Shaping a nanobody against a SpoIIAA-like protein

The target was a SpoIIAA-like protein from Hyphomicrobiales. The site in question combined a helix near its C-terminus with neighbouring strands and a loop near its N-terminus.

Target sequence: MPLHIDIDHDQRLVRTTASGLIFLKDVLDYLDTVATRDVMAYAKLFDATRAEFSLSDDDMMVLGARVSAYAEMDPRGPIALIVASDTAEDLGRRYANLGGAARPLKIFRKIDDGWKWLQAEAKS

The starting binder, a 125-residue nanobody: DVQLVESGGGLVQPGGSLRLSCAASGRTTSRYAMGWFRQAPGKAREFVVAISYNGRTKDAVSLEGRFTISRDNAKNTVYLQINSLRPEDTAVYYCASIVWGWGEIYSDEDFYVYWGQGTLVTVSS

The predicted pose of the binder on its target:
């Protein structure tokens, strides 16, 4: 499985590790899992440092439509996205702007910086 | 919100021992990693010891094992046992908590979200 999703209901935390080549279906399945498992409000750390994303402009439009469909499901918890490349960072920034959702999402190169940010978001 | 209140500070002699308490309100300490930091006059705040939500502990190597953290979940309280007290241990001691860490213990104070107001420990001959 290119995405491993670990849900901690006690801490209200979703931790996801992506590895290998990631396609549109994998990202849609992740989004649908978060929604159907009723954890959209949880804090999320998404470790994509071992992943390469294969997403076309058309794929990004499909993602935007799915994100918009879920945007009415409040509350939406913060997302820390950890990346290892400029390409992954650019895709993450495009993803962050999808659907006009006002959810906190921030991109990091180091996993510990992502954890620090999530701690600060818990206080807000 | 979580409120943390430290107690047990005071004046002690070198070589003595002291136990500090940190009572938490609002949420149980069993769901948070908890740590102790200290700040001596004119110095930066420094890590002392922490306990993860699953009970693992980590202390600052420079303190040579003289500082031990423990937790009593029934009382929603963590403790700091300080042994073989030295004058350089004089400081304000702070209890602090993180929210997420997936069992990790962090010595960097920037991970800690909730802080008590501190309790003063003075070690003098």
């Amino acid at each position: 499985m290119p995405l491993h999703i670990d849900i901690d209901h006690d801490q209200r935390l979703v931790r996801t590790t992506a590895s290998g080549l990631i396609f549109l279906k994998d990202v849609l399945d992740y989004l649908d899992t978060v929604a159907t498992r009723d954890v959209m409000a949880y804090a999320k750390l998404f470790d994509a440092t071992r992943a390469e994303f294969s997403l076309s402009d058309d794929d990004m439009m499909v993602l935007g439509a799915r994100v918009s469909a879920y945007a009415e499901m409040d509350p939406r918890g913060p997302i820390a996205l950890i990346v290892a490349s400029d390409t992954a960072e650019d895709l993450g920034r495009r993803y962050a702007n999808l659907g006009g959702a006002a959810r906190p999402l921030k991109i990091f190169r180091k996993i510990d910086d992502g954890w620090k940010w999530l701690q600060a978001e818990a206080k807000s | 919100d979580v409120q943390l209140v430290e107690s047990g500070g005071g004046l002690v002699q070198p070589g003595g021992s002291l136990r500090l308490s940190c009572a938490a309100s609002g949420r149980t300490t069993s769901r948070y990693a908890m740590g102790w930091f200290r700040q001596a006059p004119g110095k930066a705040r420094e890590f002392v010891v922490a306990i993860s939500y699953n009970g693992r502990t980590k202390d600052a190597v420079s303190l040579e094992g003289r500082f031990t953290i423990s937790r009593d979940n029934a009382k929603n309280t963590v403790y700091l046992q300080i042994n073989s007290l030295r004058p350089e241990d004089t400081a304000v001691y702070y209890c602090a908590s993180i929210v997420w860490g997936w069992g990790e213990i962090y010595s960097d104070e920037d991970f800690y979200v909730y802080w008590g107001q501190g309790t003063l420990v003075t070690v003098s001959s």

All structures and outcomes were computed rather than measured, with each substitution's effect inferred from a predicted interface. Residues are numbered sequentially along each chain, not by an antibody scheme. The starting design, which the prediction could not place confidently on the target, served as the first running best.

The first step made G101S and W102P in the binder's CDR3 loop, and predicted binding improved. A pose emerged, with Pro102 resting on the target's Trp115 and Ser101 grazing the target's Gln11. Both substitutions restrict backbone freedom, which may have helped the loop settle. They were carried forward together.

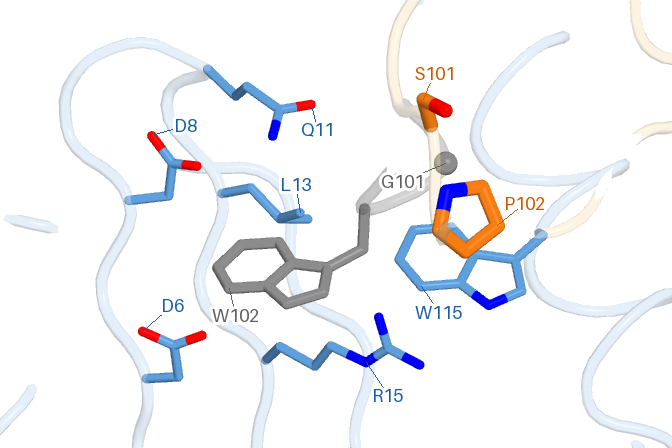
G101S and W102P near the target's Gln11, Arg15 and Trp115, with old side chains gray, new ones orange and target residues blue. Dashes in these pictures mark polar contacts in a single prediction; the discussion ignores those that don't recur across predictions.

With T28I and R31Y in CDR1, predicted engagement remained about steady. Position 28 made no lasting contact either way. Tyr31 lay against the target's Asp10 as arginine had, but without the salt bridge, suggesting that this charge pair was dispensable. Neither substitution was kept.

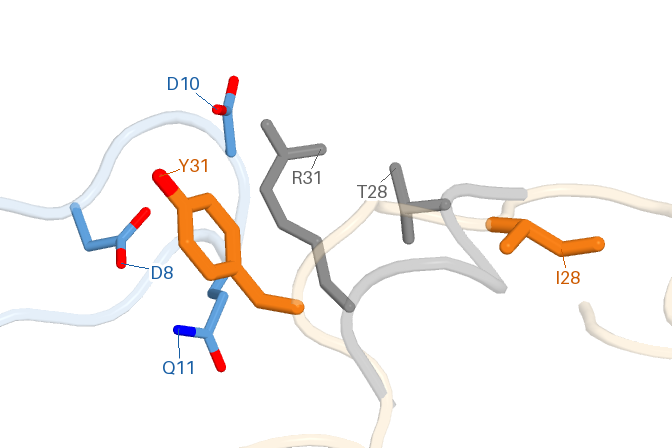
T28I and R31Y, with the target's Asp8, Asp10 and Gln11.

Putting I98L into CDR3 gave the target a tighter predicted partner. Leucine packed against the target's Gln119 just as isoleucine had, and the binder's Trp100 actually lost contact with the target's Trp115. The contacts did not explain the gain, but Leu98 joined the running best.

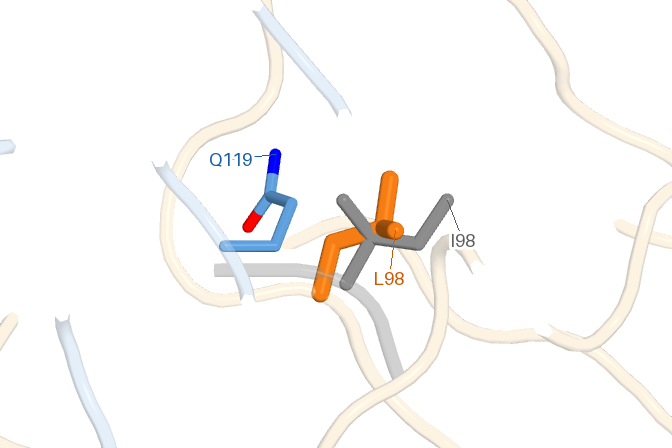
I98L beside the target's Gln119.

Next came S30L in CDR1, Y53I in CDR2, and L98E and Y106Q in CDR3: predicted binding deteriorated sharply, leaving no reliable pose. Leu98 and Tyr106 had rested on the target's Gln119 and Asp112, respectively, while Tyr53 had brushed its Gln11. Putting a charge in place of leucine may have been costly, though four simultaneous changes obscured the cause. All were discarded.

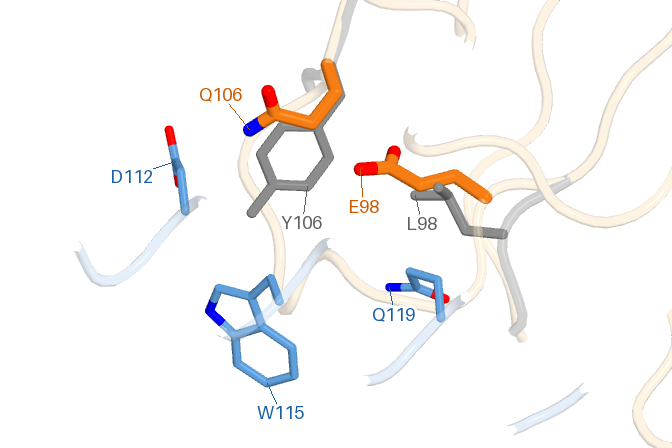
L98E and Y106Q laid onto the earlier pose, with the target's Asp112, Trp115 and Gln119.

The variant with W100Y and I105V, both in CDR3, was predicted to engage more strongly. Tyr100 gave up tryptophan's packing and hydrogen bond with the target's Gln11, but reached its Trp115 while keeping Leu13, Ala43, Leu118, Gln119 and Ala122. The smaller ring may have fitted this largely hydrophobic patch better. At the target's Asp10, the binder's Tyr53 gained a hydrogen bond and its Arg31 lost a salt bridge. Position 105 had no steady contact before or after, though an indirect contribution remained possible. Both substitutions were kept.

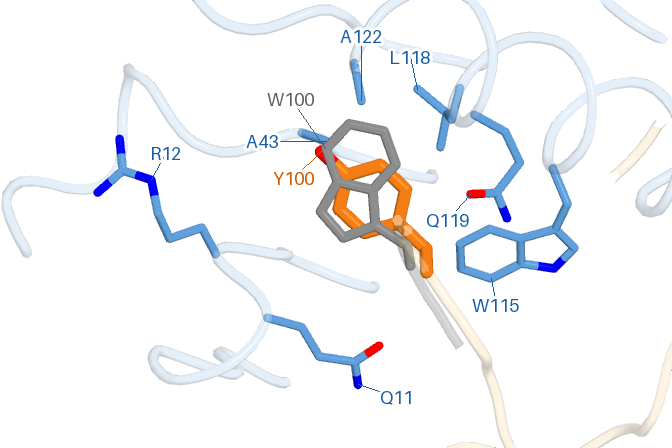
W100Y among the target's Gln11, Ala43, Trp115, Leu118, Gln119 and Ala122.

Introducing S101A and P102V made for a much looser predicted partner. Position 101 lost its backbone hydrogen bond to the target's Gln11, and valine left the target's Arg15 and Trp115, where proline had sat. Alanine has the same backbone groups as serine, so the loop had probably shifted. New salt bridges from the binder's Arg31 did not compensate, and the pair was dropped.

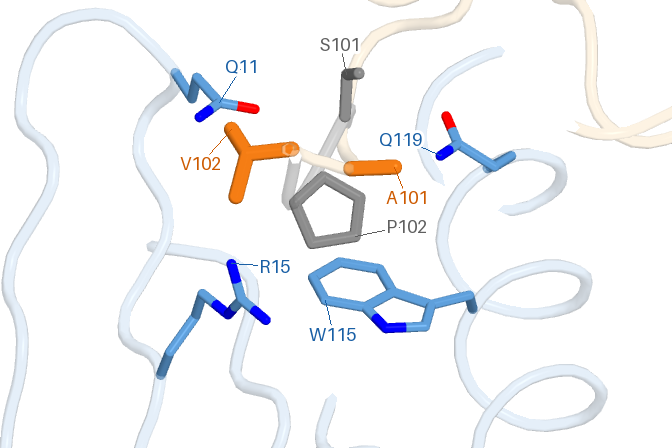
S101A and P102V, with the target's Gln11, Arg15 and Trp115.

After T29Y in CDR1 and D108W in CDR3, predicted binding fell far below the running best, and the pose became uncertain. Thr29 had touched the target's Asp10, and Asp108 had formed a salt bridge with the target's Lys116. Tryptophan cannot supply that negative charge, although either bulky newcomer could have been responsible. Neither stayed.

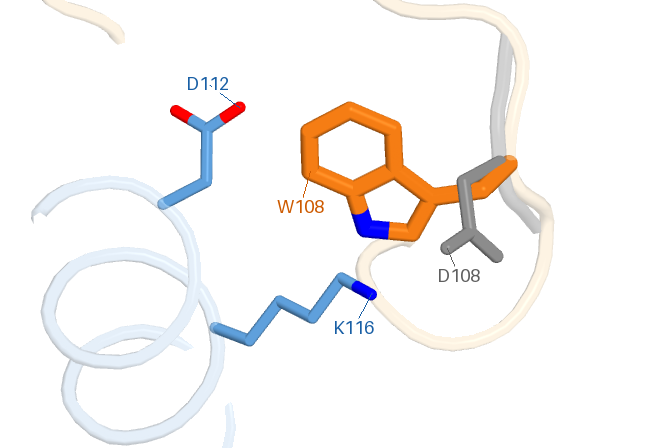
D108W laid onto the earlier pose, near the target's Asp112 and Lys116.

Combining T29V with V99R, S101G and Y106W in CDR3 made predicted engagement fade markedly. Arg99 kept valine's contacts and added a hydrogen bond to the backbone of the target's Gln11, but brought its positive charge close to the target's Arg12, a plausible source of repulsion. Gly101 kept its backbone bond, and Trp106 packed on the target's Trp115. The binder's positions 29, 30 and 53 all lost interactions with the target's Asp10. The set was rejected.

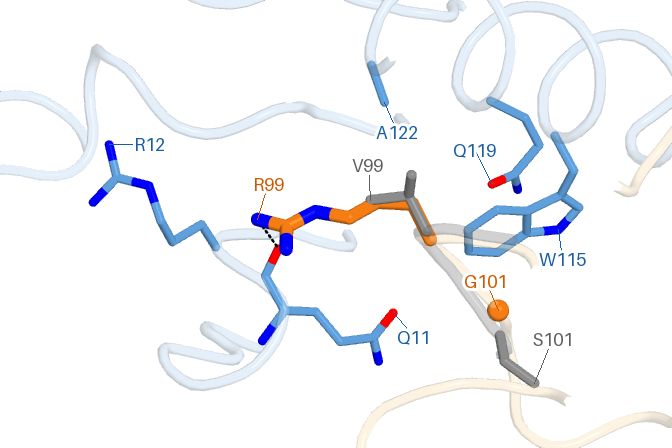
V99R and S101G, with the target's Gln11, Arg12, Gln119 and Ala122.

With Y53N, P102Y, Y106L and V113I built in, the nanobody was a looser predicted partner. Tyr102 added a hydrogen bond to the target's Arg15, and Ile113 in CDR3 added packing on the target's Lys123. However, the shorter Asn53 no longer reached the target's Asp10, and Leu106 lost tyrosine's light touch on the target's helix. The losses may have outweighed the additions, and the running best stood.

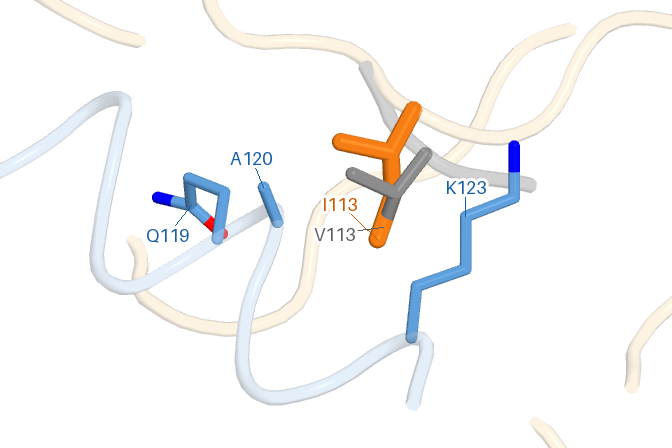
V113I beside the target's Gln119, Ala120 and Lys123.

The next step brought T29V, R31S and A33D in CDR1 with Y53R in CDR2: predicted binding improved. Arg53 traded tyrosine's hydrogen bond to the target's Asp10 for a salt bridge with its Asp8, still packing on its Gln11. Val29 and Asp33 had no steady contacts, and Ser31 only skimmed the target's loop. Elsewhere, the binder's Tyr106 gained a hydrogen bond to the target's Asp112. A long, positive side chain plausibly suited the acidic patch, but it was not tested alone. All four were carried forward.

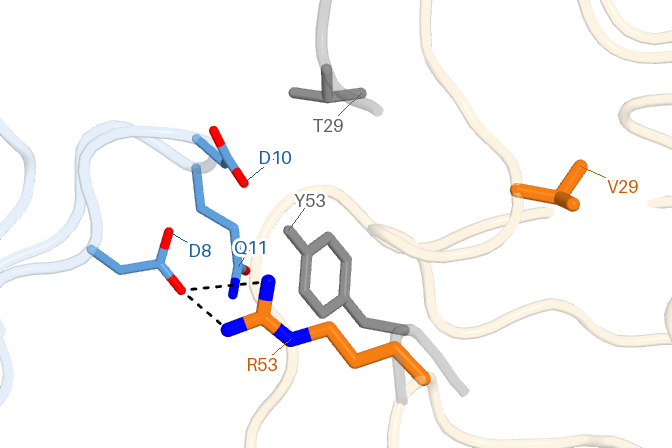
T29V and Y53R, with the target's Asp8, Asp10 and Gln11.

The R53H and V113E variant's predicted engagement dropped steeply, with no dependable pose. Histidine is shorter than arginine and mostly neutral, so it was a poor candidate to keep the bridge to the target's Asp8. Glutamate put a charge where valine had packed against the target's Gln119 and Lys123. Either could have mattered, and both were dropped.

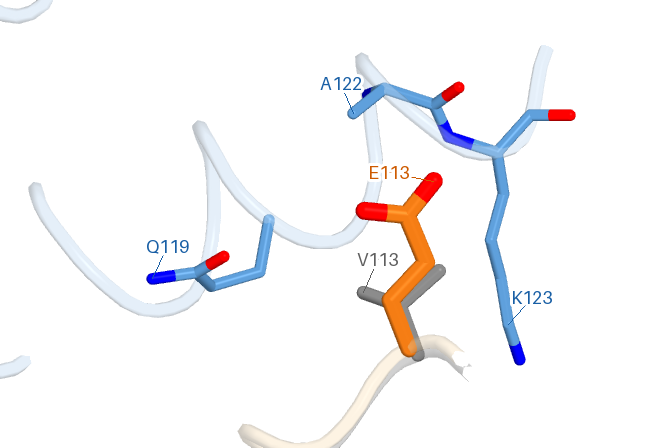
V113E laid onto the earlier pose, with the target's Gln119, Ala122 and Lys123.

Adding N54D to CDR2 left the nanobody an essentially unchanged partner in the prediction. Neither side chain held a contact with the target. The binder's Val99 and Ser101 gained hydrogen bonds to the target's Gln11 without evident benefit, and Asn54 was retained.

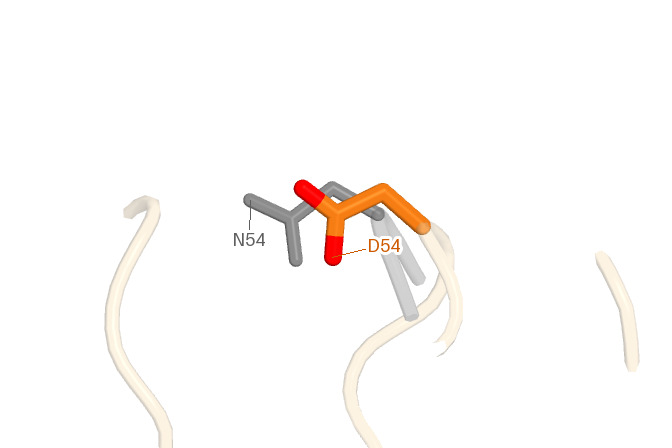
N54D, with no target residue close enough to draw.

Then came T28S in CDR1 and S52T in CDR2: predicted binding held about steady. These swaps merely removed or added a methyl group at positions lacking steady target contact, which probably explained the indifference. Neither was adopted.

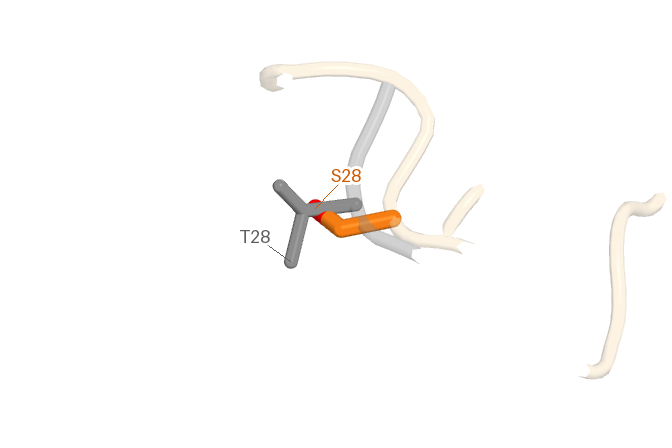
T28S, with no target residue near enough to show.

With S31R, R53K, P102R and the CDR3 substitution D110E, predicted engagement weakened greatly. Three salt bridges appeared, from Arg31, Arg102 and Glu110 to the target's Asp10, Asp112 and Lys116, respectively. Yet Lys53 failed to keep the bridge to the target's Asp8, and the binder's Tyr106 lost the target's Asp112. Arg102 also sat near the like-charged target Arg15, to which proline had made a backbone hydrogen bond. Where the charges sat apparently mattered more than how many were paired. The set was discarded.

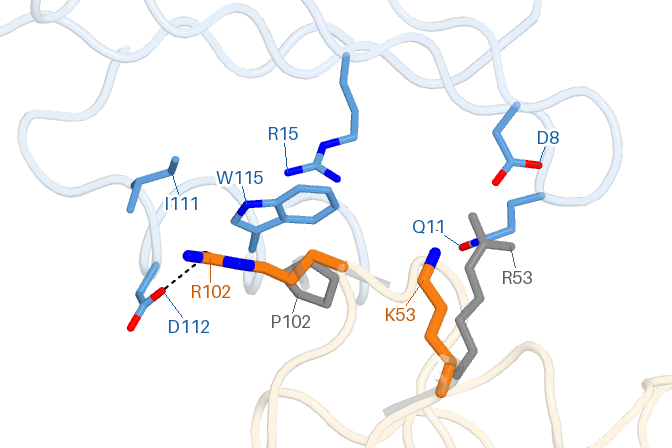
R53K and P102R, with the target's Asp8, Gln11, Arg15, Asp112 and Trp115.

Swapping neighbours through S101P and P102S produced a looser predicted partner. Both still packed on the target, but the backbone hydrogen bonds to its Gln11 and Arg15 disappeared. Proline has no backbone NH to donate, and moving its kink probably reshaped the loop. The original order was kept.

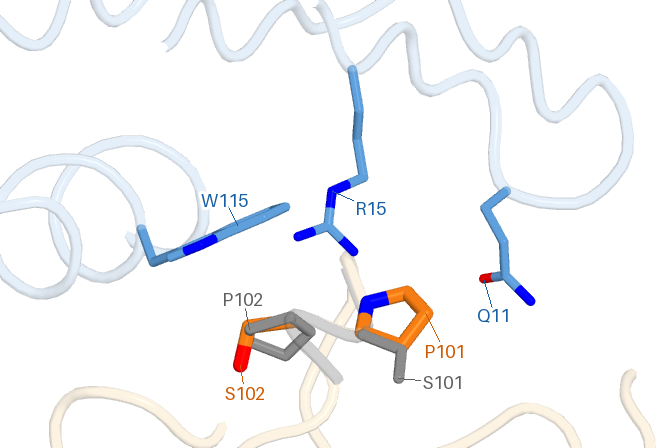
S101P and P102S, with the target's Gln11, Arg15 and Trp115.

The best design overall carried T29V, R31S, A33D, Y53R, I98L, W100Y, G101S, W102P and I105V. It had a confidently modelled interface and far better predicted binding than the start.

Final sequence: DVQLVESGGGLVQPGGSLRLSCAASGRTVSSYDMGWFRQAPGKAREFVVAISRNGRTKDAVSLEGRFTISRDNAKNTVYLQINSLRPEDTAVYYCASLVYSPGEVYSDEDFYVYWGQGTLVTVSS

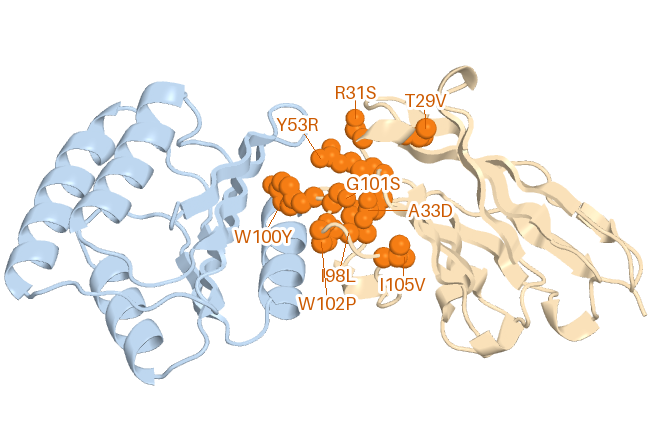
The final complex, with the target pale blue, the binder pale orange and side chains that differ from the start as orange spheres.

For this target, the predictions favored an interface carried mainly by CDR3. At its centre was the binder's Tyr100, an aromatic ring against the target's Leu13, Ala43, Trp115, Leu118 and Ala122. The binder's nonpolar Leu98, Val99, Phe111 and Val113 lined the target's helix, while Ser101 and Pro102 presented backbone to the target's Gln11 and Arg15. Around these, the favored design paired Arg53 with the target's Asp8, Tyr106 with its Asp112, and Asp108 with its Lys116. Binder positions 28, 52 and 54 tolerated the changes tried.

The warnings came from combined substitutions and so remained tentative. The predictions disfavored positive charge near the target's Arg12 or Arg15, glutamate at binder positions 98 or 113, replacing Arg53, Tyr106 or Asp108, and moving or removing the proline at 102.